Researcher: The nanobody covers a patch of strands and loops on a family I36 peptidase inhibitor from Saccharopolyspora, where aspartates lie beside aromatic and small nonpolar side chains.

The target sequence is: MQQATKRWTGRGVALAVAAGAALTMGTIGTAQAATPGVFKLCSKGSYDSYATFPERGGFATFVVRSGTCQDFNYGGNGPERVDIVNADSDGVIGSVTYDGRAGLNIATVDGPSFYPF

The starting binder is: EVQLLESGGGEVQPGGSLRLSCAASGFTISDDYMSWYRQAPGKQREWVSVIKIDGRTKYAESVKGRFTISRDNAKNTLYLQMSSLRAEDTAVYYCARREDGPGKVPPESWGQGTLVTVKP

Backbone model:
């Protein structure tokens, strides 16, 4: 009996994604831990996305094109806010806490919305 | 020095058409995301459309099927073809440039705007 899944496999950086039909479809043998020092952003919706780091002077990542993922080896040694942005409109989708000691994986989806994984 | 100069605005009746232009200098228009925004009186500026580096286009829901974004790389010019215009399309239209690169908070450059007025 397959578990129809219900949990993201990411760390509990819990931006409550208010628009969230973020379904984990099927249990994947892919419980992917985040990599320390790495912010991973996957654009899984119909739009491109990027992230900004307000506490690093507003630093923005390269755009991650729809259908692709990118790792950003930005380090860090404590929690900081990261804003997740729809690159098509430059509209902020929401924010997460990234702690470079643990890393963080984020997937954006249609809504627009995102979830940790 | 980056400059963006919009033109083509004017008065038009409902159902009419206009084409806006945005002449760009100081950068190559096809190297960046280029967008149109608009701001109606008393409202916040809202995104209208984008053409991406790879040529894919996206539109705000309120303009899909009526507006077409395009660019002419030989003239370094961005366009917005507007059709089936409605009163709610009345606004100042701005083109905007967004570089792709770390450390940039987009959009980074804006034109001065061109007014579109849709009147009966």
């Amino acid at each position: 009996m397959q578990q129809a899944t219900k949990r993201w496999t990411g760390r509990g950086v819990a931006l409550a994604v208010a628009a969230g039909a973020a379904l984990t479809m099927g249990t994947i043998g892919t419980a992917q831990a985040a990599t320390p020092g790495v912010f991973k952003l996957c654009s899984k919706g119909s739009y491109d996305s990027y992230a900004t780091f307000p506490e690093r002077g507003g630093f923005a990542t390269f755009v991650v094109r729809s259908g692709t993922c990118q790792d950003f080896n930005y380090g860090g040694n404590g929690p900081e806010r990261v804003d997740i942005v729809n690159a098509d409109s430059d509209g902020v989708i929401g924010s997460v806490t990234y702690d470079g000691r643990a890393g963080l994986n984020i997937a954006t989806v249609d809504g627009p919305s995102f979830y940790p994984f | 020095e980056v400059q963006l100069l919009e033109s083509g605005g004017g008065e038009v009746q409902p159902g009419g058409s206009l084409r806006l232009s945005c002449a760009a200098s100081g950068f190559t228009i096809s190297d960046d995301y280029m967008s149109w925004y608009r701001q109606a009186p008393g409202k916040q500026r809202e995104w209208v459309s984008v053409i991406k580096i790879d040529g894919r286009t996206k539109y705000a829901e309120s303009v899909k099927g009526r507006f077409t974004i395009s660019r002419d790389n030989a003239k370094n010019t961005l366009y917005l073809q507007m059709s089936s215009l409605r009163a709610e399309d009345t606004a100042v239209y701005y083109c905007a440039r967004r570089e792709d690169g770390p450390g940039k908070v987009p959009p980074e450059s804006w034109g001065q705007g061109t007014l579109v007025t849709v009147k009966p």

How do they meet?

Modeller: The binder's framework, CDR1 and CDR2 gather around target Asp48, Asp88 and Asp90. CDR3 also reaches Asp90, and covers target Tyr50 and the stretch from Phe59 to Val63. Every structure and binding effect described here is computed rather than measured.

Researcher: The first round is Arg98Phe + Pro102Met. What happens?

Modeller: Binder Arg98 starts in a salt bridge with target Asp90, and Pro102 rests against target Phe59 and Phe62. Predicted affinity falls sharply. No reliable pose emerges, though losing the charge pair is a plausible cause. The starting design remains the current lead, on which edits are made until something beats it.

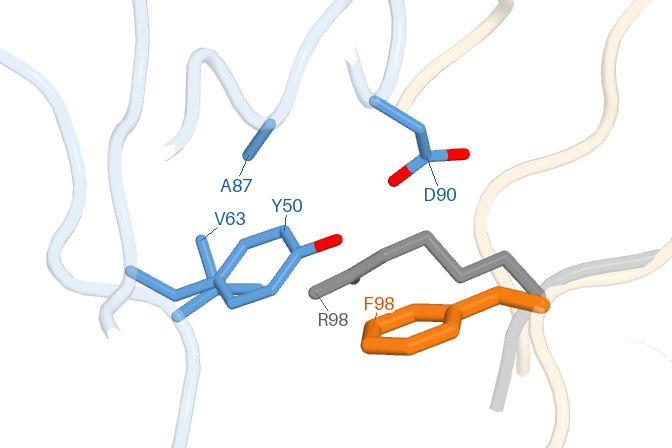
Arg98Phe is overlaid on the earlier pose near target Asp90, with the old side chain gray, the new one orange and target residues blue. Throughout, dashed lines are the polar contacts of just the one model drawn; some don't hold up in repeat predictions, and the text doesn't count them.

Researcher: What about Tyr33Asn + Val105Tyr?

Modeller: Tyr33 hydrogen-bonds to target Asp48, while Val105 grazes target Gly58. The modelled interface deteriorates, and the binder's placement becomes uncertain. Asparagine may be too short to replace tyrosine's bond.

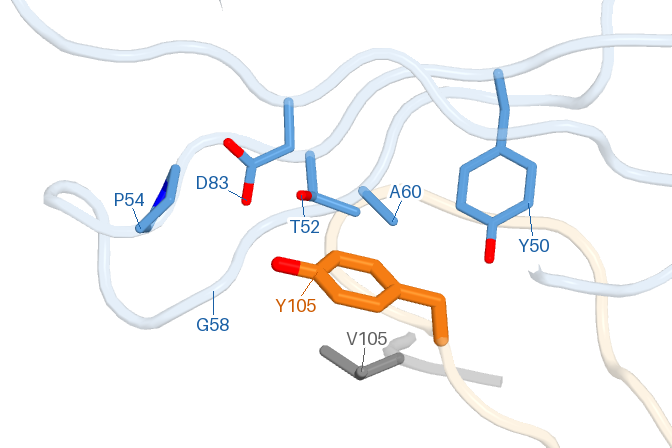
Val105Tyr is overlaid on the earlier pose near target Tyr50 and Gly58.

Researcher: And Pro102Ser + Gly103Pro, in CDR3?

Modeller: Pro102 lies on the target's phenylalanines, and Gly103 makes a backbone hydrogen bond with target Ala60. The pair is predicted to be harmful. There is no dependable pose, but proline lacks an amide hydrogen and restricts the backbone, so it may disrupt a shape that glycine allows.

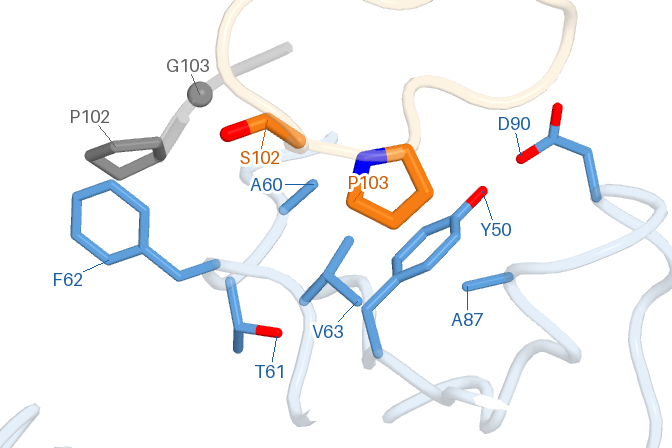
Pro102Ser + Gly103Pro is overlaid on the earlier pose near target Ala60 and Phe62.

Researcher: How does Val50Tyr + Pro102Ala fare?

Modeller: Binder Val50, in CDR2, sits against target Asp88, and Pro102 against target Phe59 and Phe62. These edits are expected to reduce affinity greatly. With the pose unresolved, crowding by the larger tyrosine is only a guess.

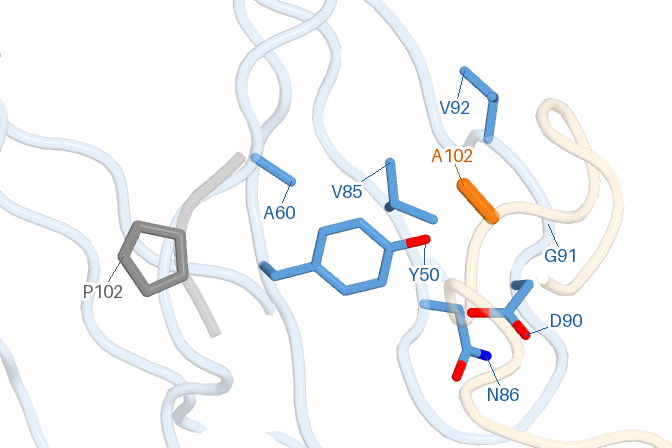
Pro102Ala is overlaid on the earlier pose, with target Tyr50, Ala60 and Asp90.

Researcher: What does Pro106His + Glu108Lys do?

Modeller: In CDR3, Pro106 leans on target Tyr50, and Glu108 has no lasting contact. Predicted affinity rises, making this the current lead. Lys108 forms a salt bridge with target Asp90, and Arg98 now also presses against that aspartate, while His106 finds no steady partner. Binder Tyr37 and Pro107 let go of Asp90, and Pro102 leaves target Phe59. Reversing a negative charge near an acidic patch probably outweighs those losses, although neither edit is isolated.

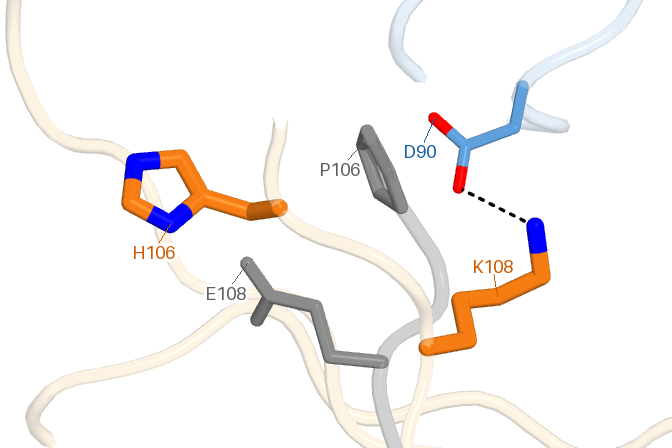
Pro106His + Glu108Lys is shown with target Asp90, the old binder overlaid on the new pose.

Researcher: From there, what about Asp54Trp + Pro102Trp?

Modeller: Asp54, in CDR2, forms a salt bridge with target Arg65, and Pro102 contacts target Phe62. The change is predicted to be harmless, but brings no gain and is not kept. Each tryptophan lies against its predecessor's partner, so broad packing may make up for the lost charge pair.

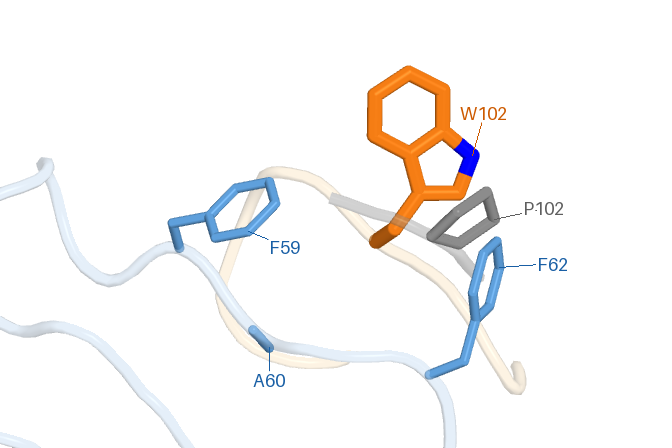
Pro102Trp is shown with target Phe59, Ala60 and Phe62.

Researcher: And Gly101Ser + Lys104Gly?

Modeller: These CDR3 residues only brush the target, around Ala60. Predicted affinity holds about level, and the current lead stays. Both replacements remain peripheral, but the pose shifts. Arg98 bonds to the backbone of target Asp88 and Val105 meets target Tyr50 and Val63, while binder Tyr33, Tyr37 and Lys52 give up contacts. The gains and losses seem to cancel.

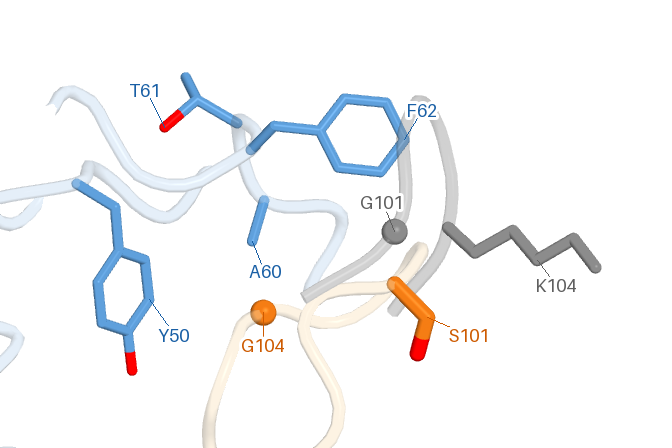
Gly101Ser + Lys104Gly is shown near target Ala60 and Phe62, the old binder overlaid on the new pose.

Researcher: What comes of Tyr33Lys + Gly103Leu?

Modeller: In the current lead, Tyr33 bonds to target Asp48 and touches target Val63, while Gly103 pairs with the backbone of target Ala60. Predicted affinity falls, with no trustworthy pose. A positive charge may be no substitute for the ring, or leucine may not fit the loop.

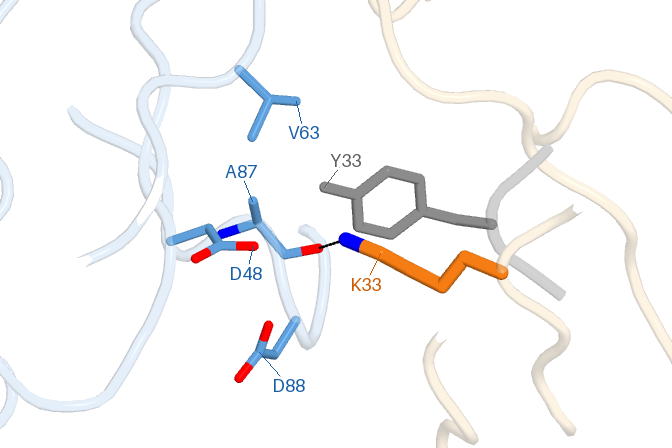
Tyr33Lys is shown with target Asp48, Val63 and Asp88.

Researcher: How about Tyr33Phe + Arg98Tyr?

Modeller: Tyr33 has those same partners. Arg98 holds target Asp90 and hydrogen-bonds to the backbone of target Ala87. The modelled interface deteriorates severely, leaving the placement unclear. Removing both a hydroxyl and a positive charge probably deprives the target's aspartates of partners.

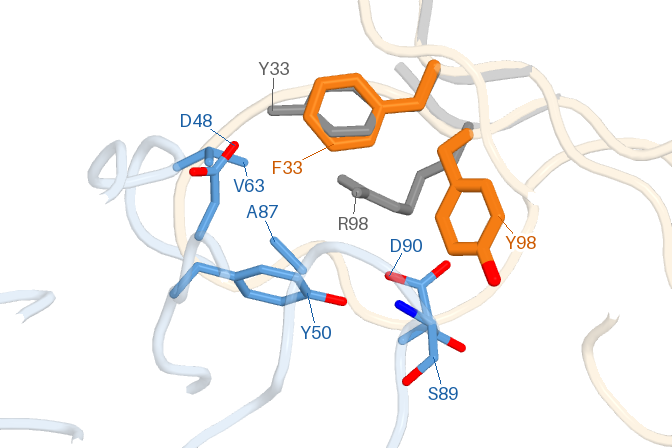
Tyr33Phe + Arg98Tyr is overlaid on the earlier pose near target Asp48 and Asp90.

Researcher: And Tyr33Val + Val50Leu?

Modeller: Tyr33 spans target Asp48 and Val63, and Val50 meets target Asp88. This round is expected to reduce affinity. The geometry is uncertain, but valine cannot supply tyrosine's hydrogen bond, and leucine may need more room than is available.

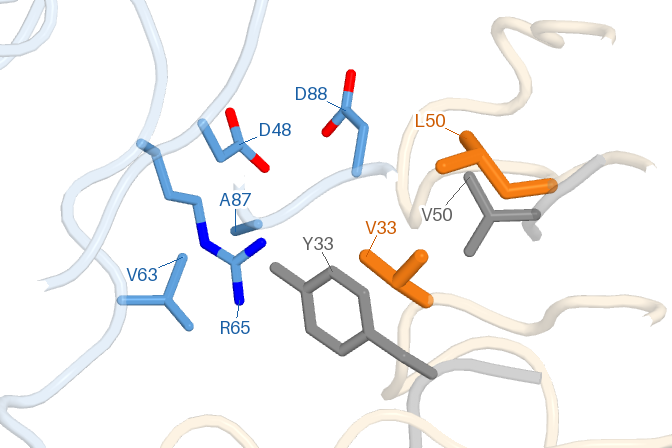
Tyr33Val + Val50Leu is shown with target Asp48, Val63 and Asp88.

Researcher: What follows from Asp54Ala + Arg98Thr?

Modeller: Asp54 pairs with target Arg65, and Arg98 with target Asp90. The edits are predicted to be very harmful, and no convincing pose appears. Since replacing Asp54 with tryptophan is tolerated in another pair, suspicion falls mainly on losing the arginine.

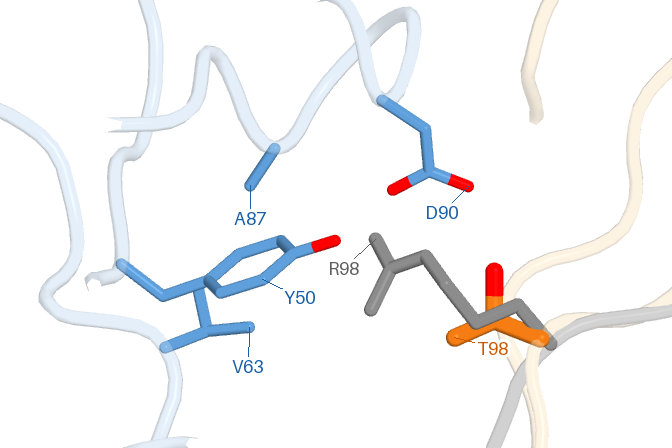
Arg98Thr is overlaid on the earlier pose near target Ala87 and Asp90.

Researcher: What about Tyr33Asn + Gly103Val?

Modeller: The old residues hydrogen-bond to target Asp48 and Ala60, respectively. Predicted affinity falls steeply. Without a settled pose, I can only infer that shortening the tyrosine and putting a branched residue in glycine's place may each disturb the fit.

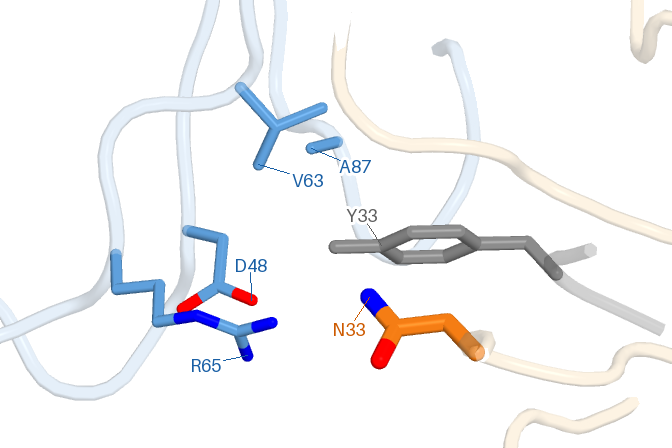
Tyr33Asn is shown with target Asp48, Val63 and Arg65.

Researcher: And Lys52Arg + Val105Leu?

Modeller: Lys52, in CDR2, forms salt bridges with target Asp48 and Asp88, and Val105 rests on target Gly58. The modelled interface deteriorates, and the new contacts cannot be assigned. Both edits preserve chemical character while adding bulk, which suggests that shape matters at one or both sites.

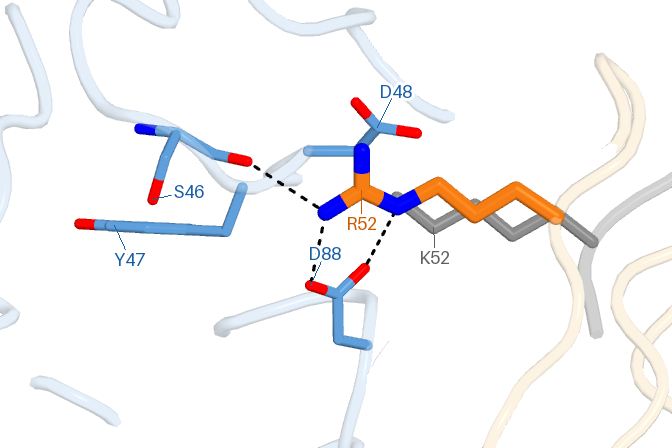
Lys52Arg is shown with target Asp48 and Asp88.

Researcher: How does Lys58Asn + Asp100Glu turn out?

Modeller: Binder Lys58, in CDR2, bonds to the backbone of target Ser46 and lies against target Asp88. Asp100, in CDR3, touches target Val63 and bonds to its backbone. The pair is predicted to be helpful and joins the current lead. Asn58 hydrogen-bonds to Asp88, while Glu100 keeps only the packing against Val63. Val105 moves from target Gly58 to Tyr50 and Ala60, and binder Tyr33 leaves Val63. The new polar bond or the resettled loop could explain the gain.

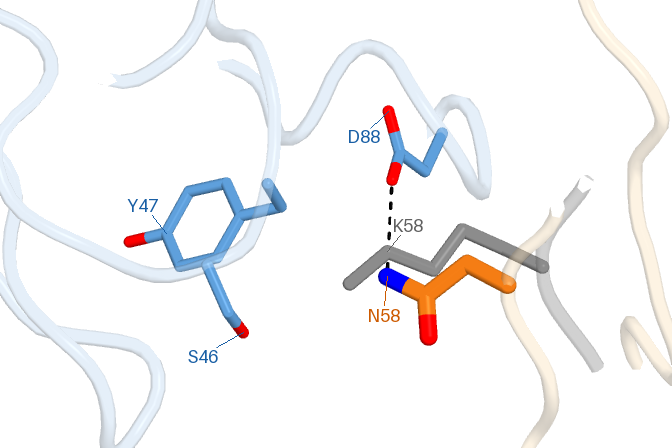
Lys58Asn is shown with target Ser46, Tyr47 and Asp88.

Researcher: What does Pro102Ser + Val105Pro do to that design?

Modeller: Pro102 covers target Phe62, and Val105 covers target Tyr50 and Ala60. Predicted affinity falls. Ser102 only skims Phe62, and Pro105 retains just Tyr50. Target Asp90 also loses its salt bridge to Lys108 and its packing with Arg98, so the damage may spread along CDR3.

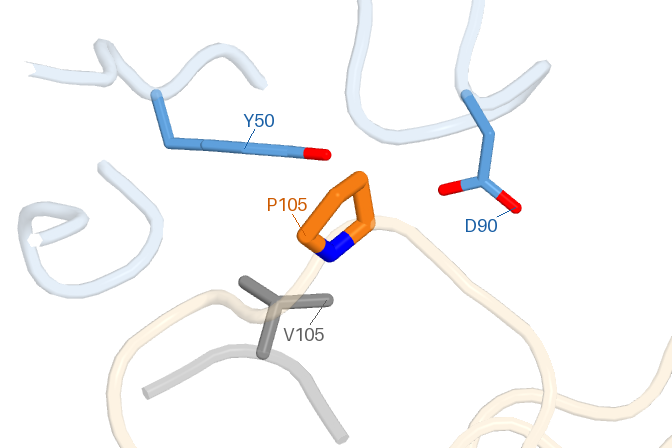
Val105Pro is shown with target Tyr50 and Asp90, the old binder overlaid on the new pose.

Researcher: And Lys104Tyr + Val105Pro?

Modeller: Lys104 grazes target Gly57 and Ala60, while Val105 sits on target Tyr50 and Ala60. The combination is expected to reduce affinity. Tyr104 reaches target Gly58, and Pro105 meets Tyr50 through packing and a backbone hydrogen bond. However, Tyr37 loses its bond to the backbone of target Ser89 and Lys108 its bridge to target Asp90, apparently at greater cost.

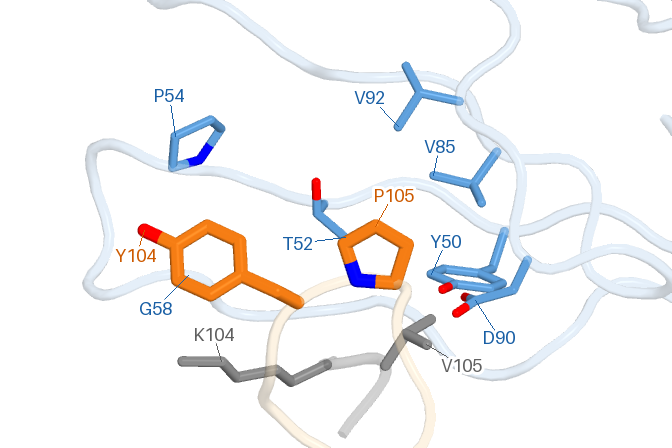
Lys104Tyr + Val105Pro is shown with target Tyr50, Gly58 and Asp90, the old binder overlaid on the new pose.

Researcher: What about Val105Thr + Lys108Pro?

Modeller: Val105 again starts on target Tyr50 and Ala60, with Lys108 paired to target Asp90. This is predicted to be harmful. Thr105 and Glu100 gain hydrogen bonds to the target backbone at Gly58 and Val63, respectively, but Pro108 scarcely reaches Asp90. The missing salt bridge is a likely cause, shared with the previous two rounds.

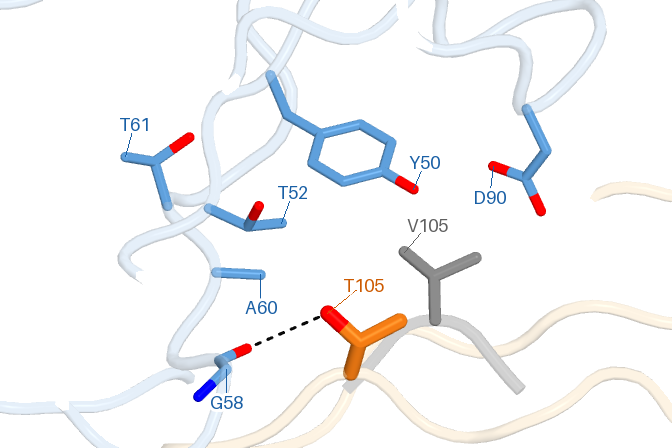
Val105Thr is shown with target Tyr50, Gly58 and Ala60.

Researcher: And Lys104Tyr + Pro107Arg?

Modeller: Lys104 lightly touches target Gly57 and Ala60, and Pro107 has no stable partner. The modelled interface improves, and this becomes the current lead. Tyr104 makes only glancing contact and Arg107 nothing persistent, so their own contacts do not explain it. Instead, His106 takes over from Val105 on target Tyr50 and Ala60 and bonds to the backbone of target Thr61, while Lys52 loses its packing against target Asp88. The benefit may come indirectly, from reshaping CDR3.

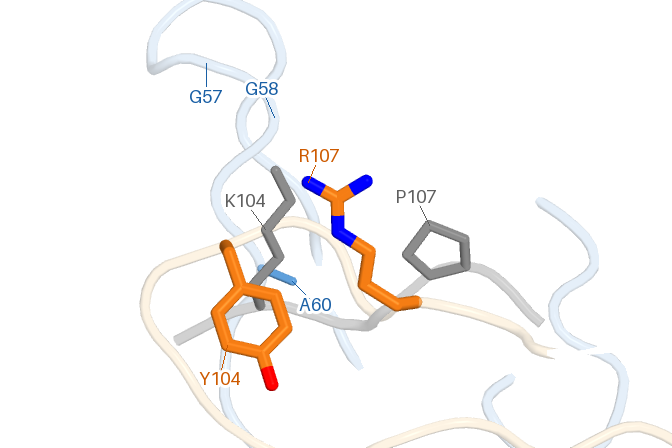
Lys104Tyr + Pro107Arg is shown with target Gly57, Gly58 and Ala60.

Researcher: How does Lys52Asn + Arg98His fare?

Modeller: Lys52 bridges target Asp48 and Asp88, and Arg98 engages target Asp90 and Ala87. Predicted affinity falls a long way, so the edits are dropped. Asn52 hydrogen-bonds to Asp48, and His98 lies against target Tyr50. Tyr33 gains packing on Asp48 and binder Arg56 escapes the like charge of target Arg65, but the lost salt bridges probably matter much more.

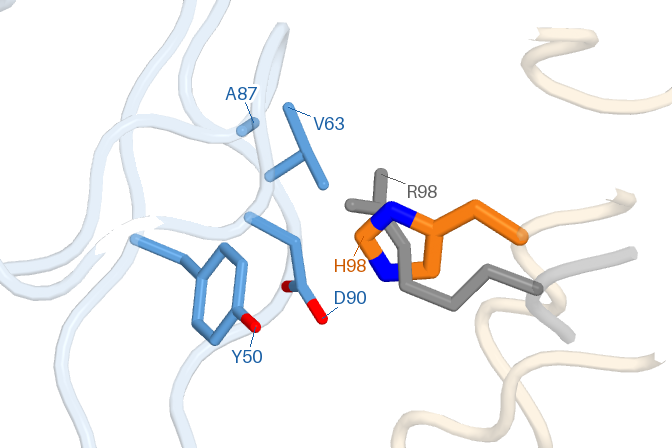
Arg98His is shown with target Tyr50, Ala87 and Asp90.

Researcher: Which design comes out best overall?

Modeller: The one carrying Lys58Asn + Asp100Glu + Lys104Tyr + Pro106His + Pro107Arg + Glu108Lys. Its modelled interface improves greatly on the start, though it is predicted with only moderate confidence.

Its sequence is: EVQLLESGGGEVQPGGSLRLSCAASGFTISDDYMSWYRQAPGKQREWVSVIKIDGRTNYAESVKGRFTISRDNAKNTLYLQMSSLRAEDTAVYYCARREEGPGYVHRKSWGQGTLVTVKP

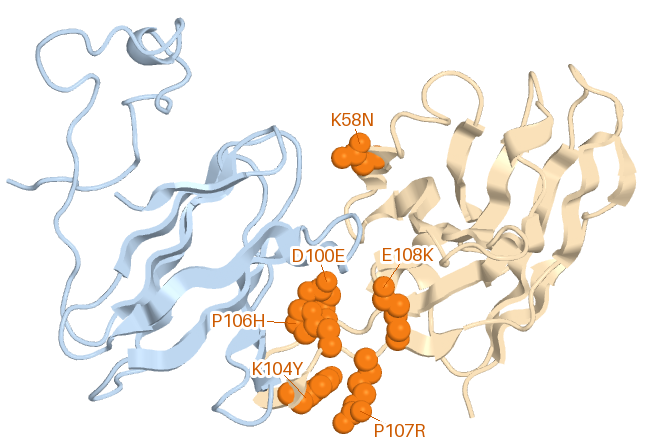
The whole final complex is shown with the target pale blue, the binder pale orange and side chains that differ from the start as orange spheres.

Researcher: What does this target want from a binder?

Modeller: The predictions favor well-placed positive charges against its aspartates: binder Lys52 between target Asp48 and Asp88, Arg56 by Asp48, and Arg98 and Lys108 at target Asp90. Hydrogen bonds surround them, from binder Tyr33 to Asp48, Asn58 to Asp88, and framework Tyr37 and Trp47 to the target backbone. On the less polar side, they favor CDR3 packing, with a ring such as Pro102 on target Phe62, Glu100 along target Val63, and His106 over target Tyr50 and Ala60.

Because the edits come in pairs, rules for single positions are inferences. Binder positions 54, 101 and 104 look tolerant. The predictions favor keeping Tyr33, Lys52, the compact Val50 and Val105, and the flexible Gly103. They argue against loop changes that pull Lys108 from target Asp90, and most strongly against replacing Arg98 with an uncharged side chain.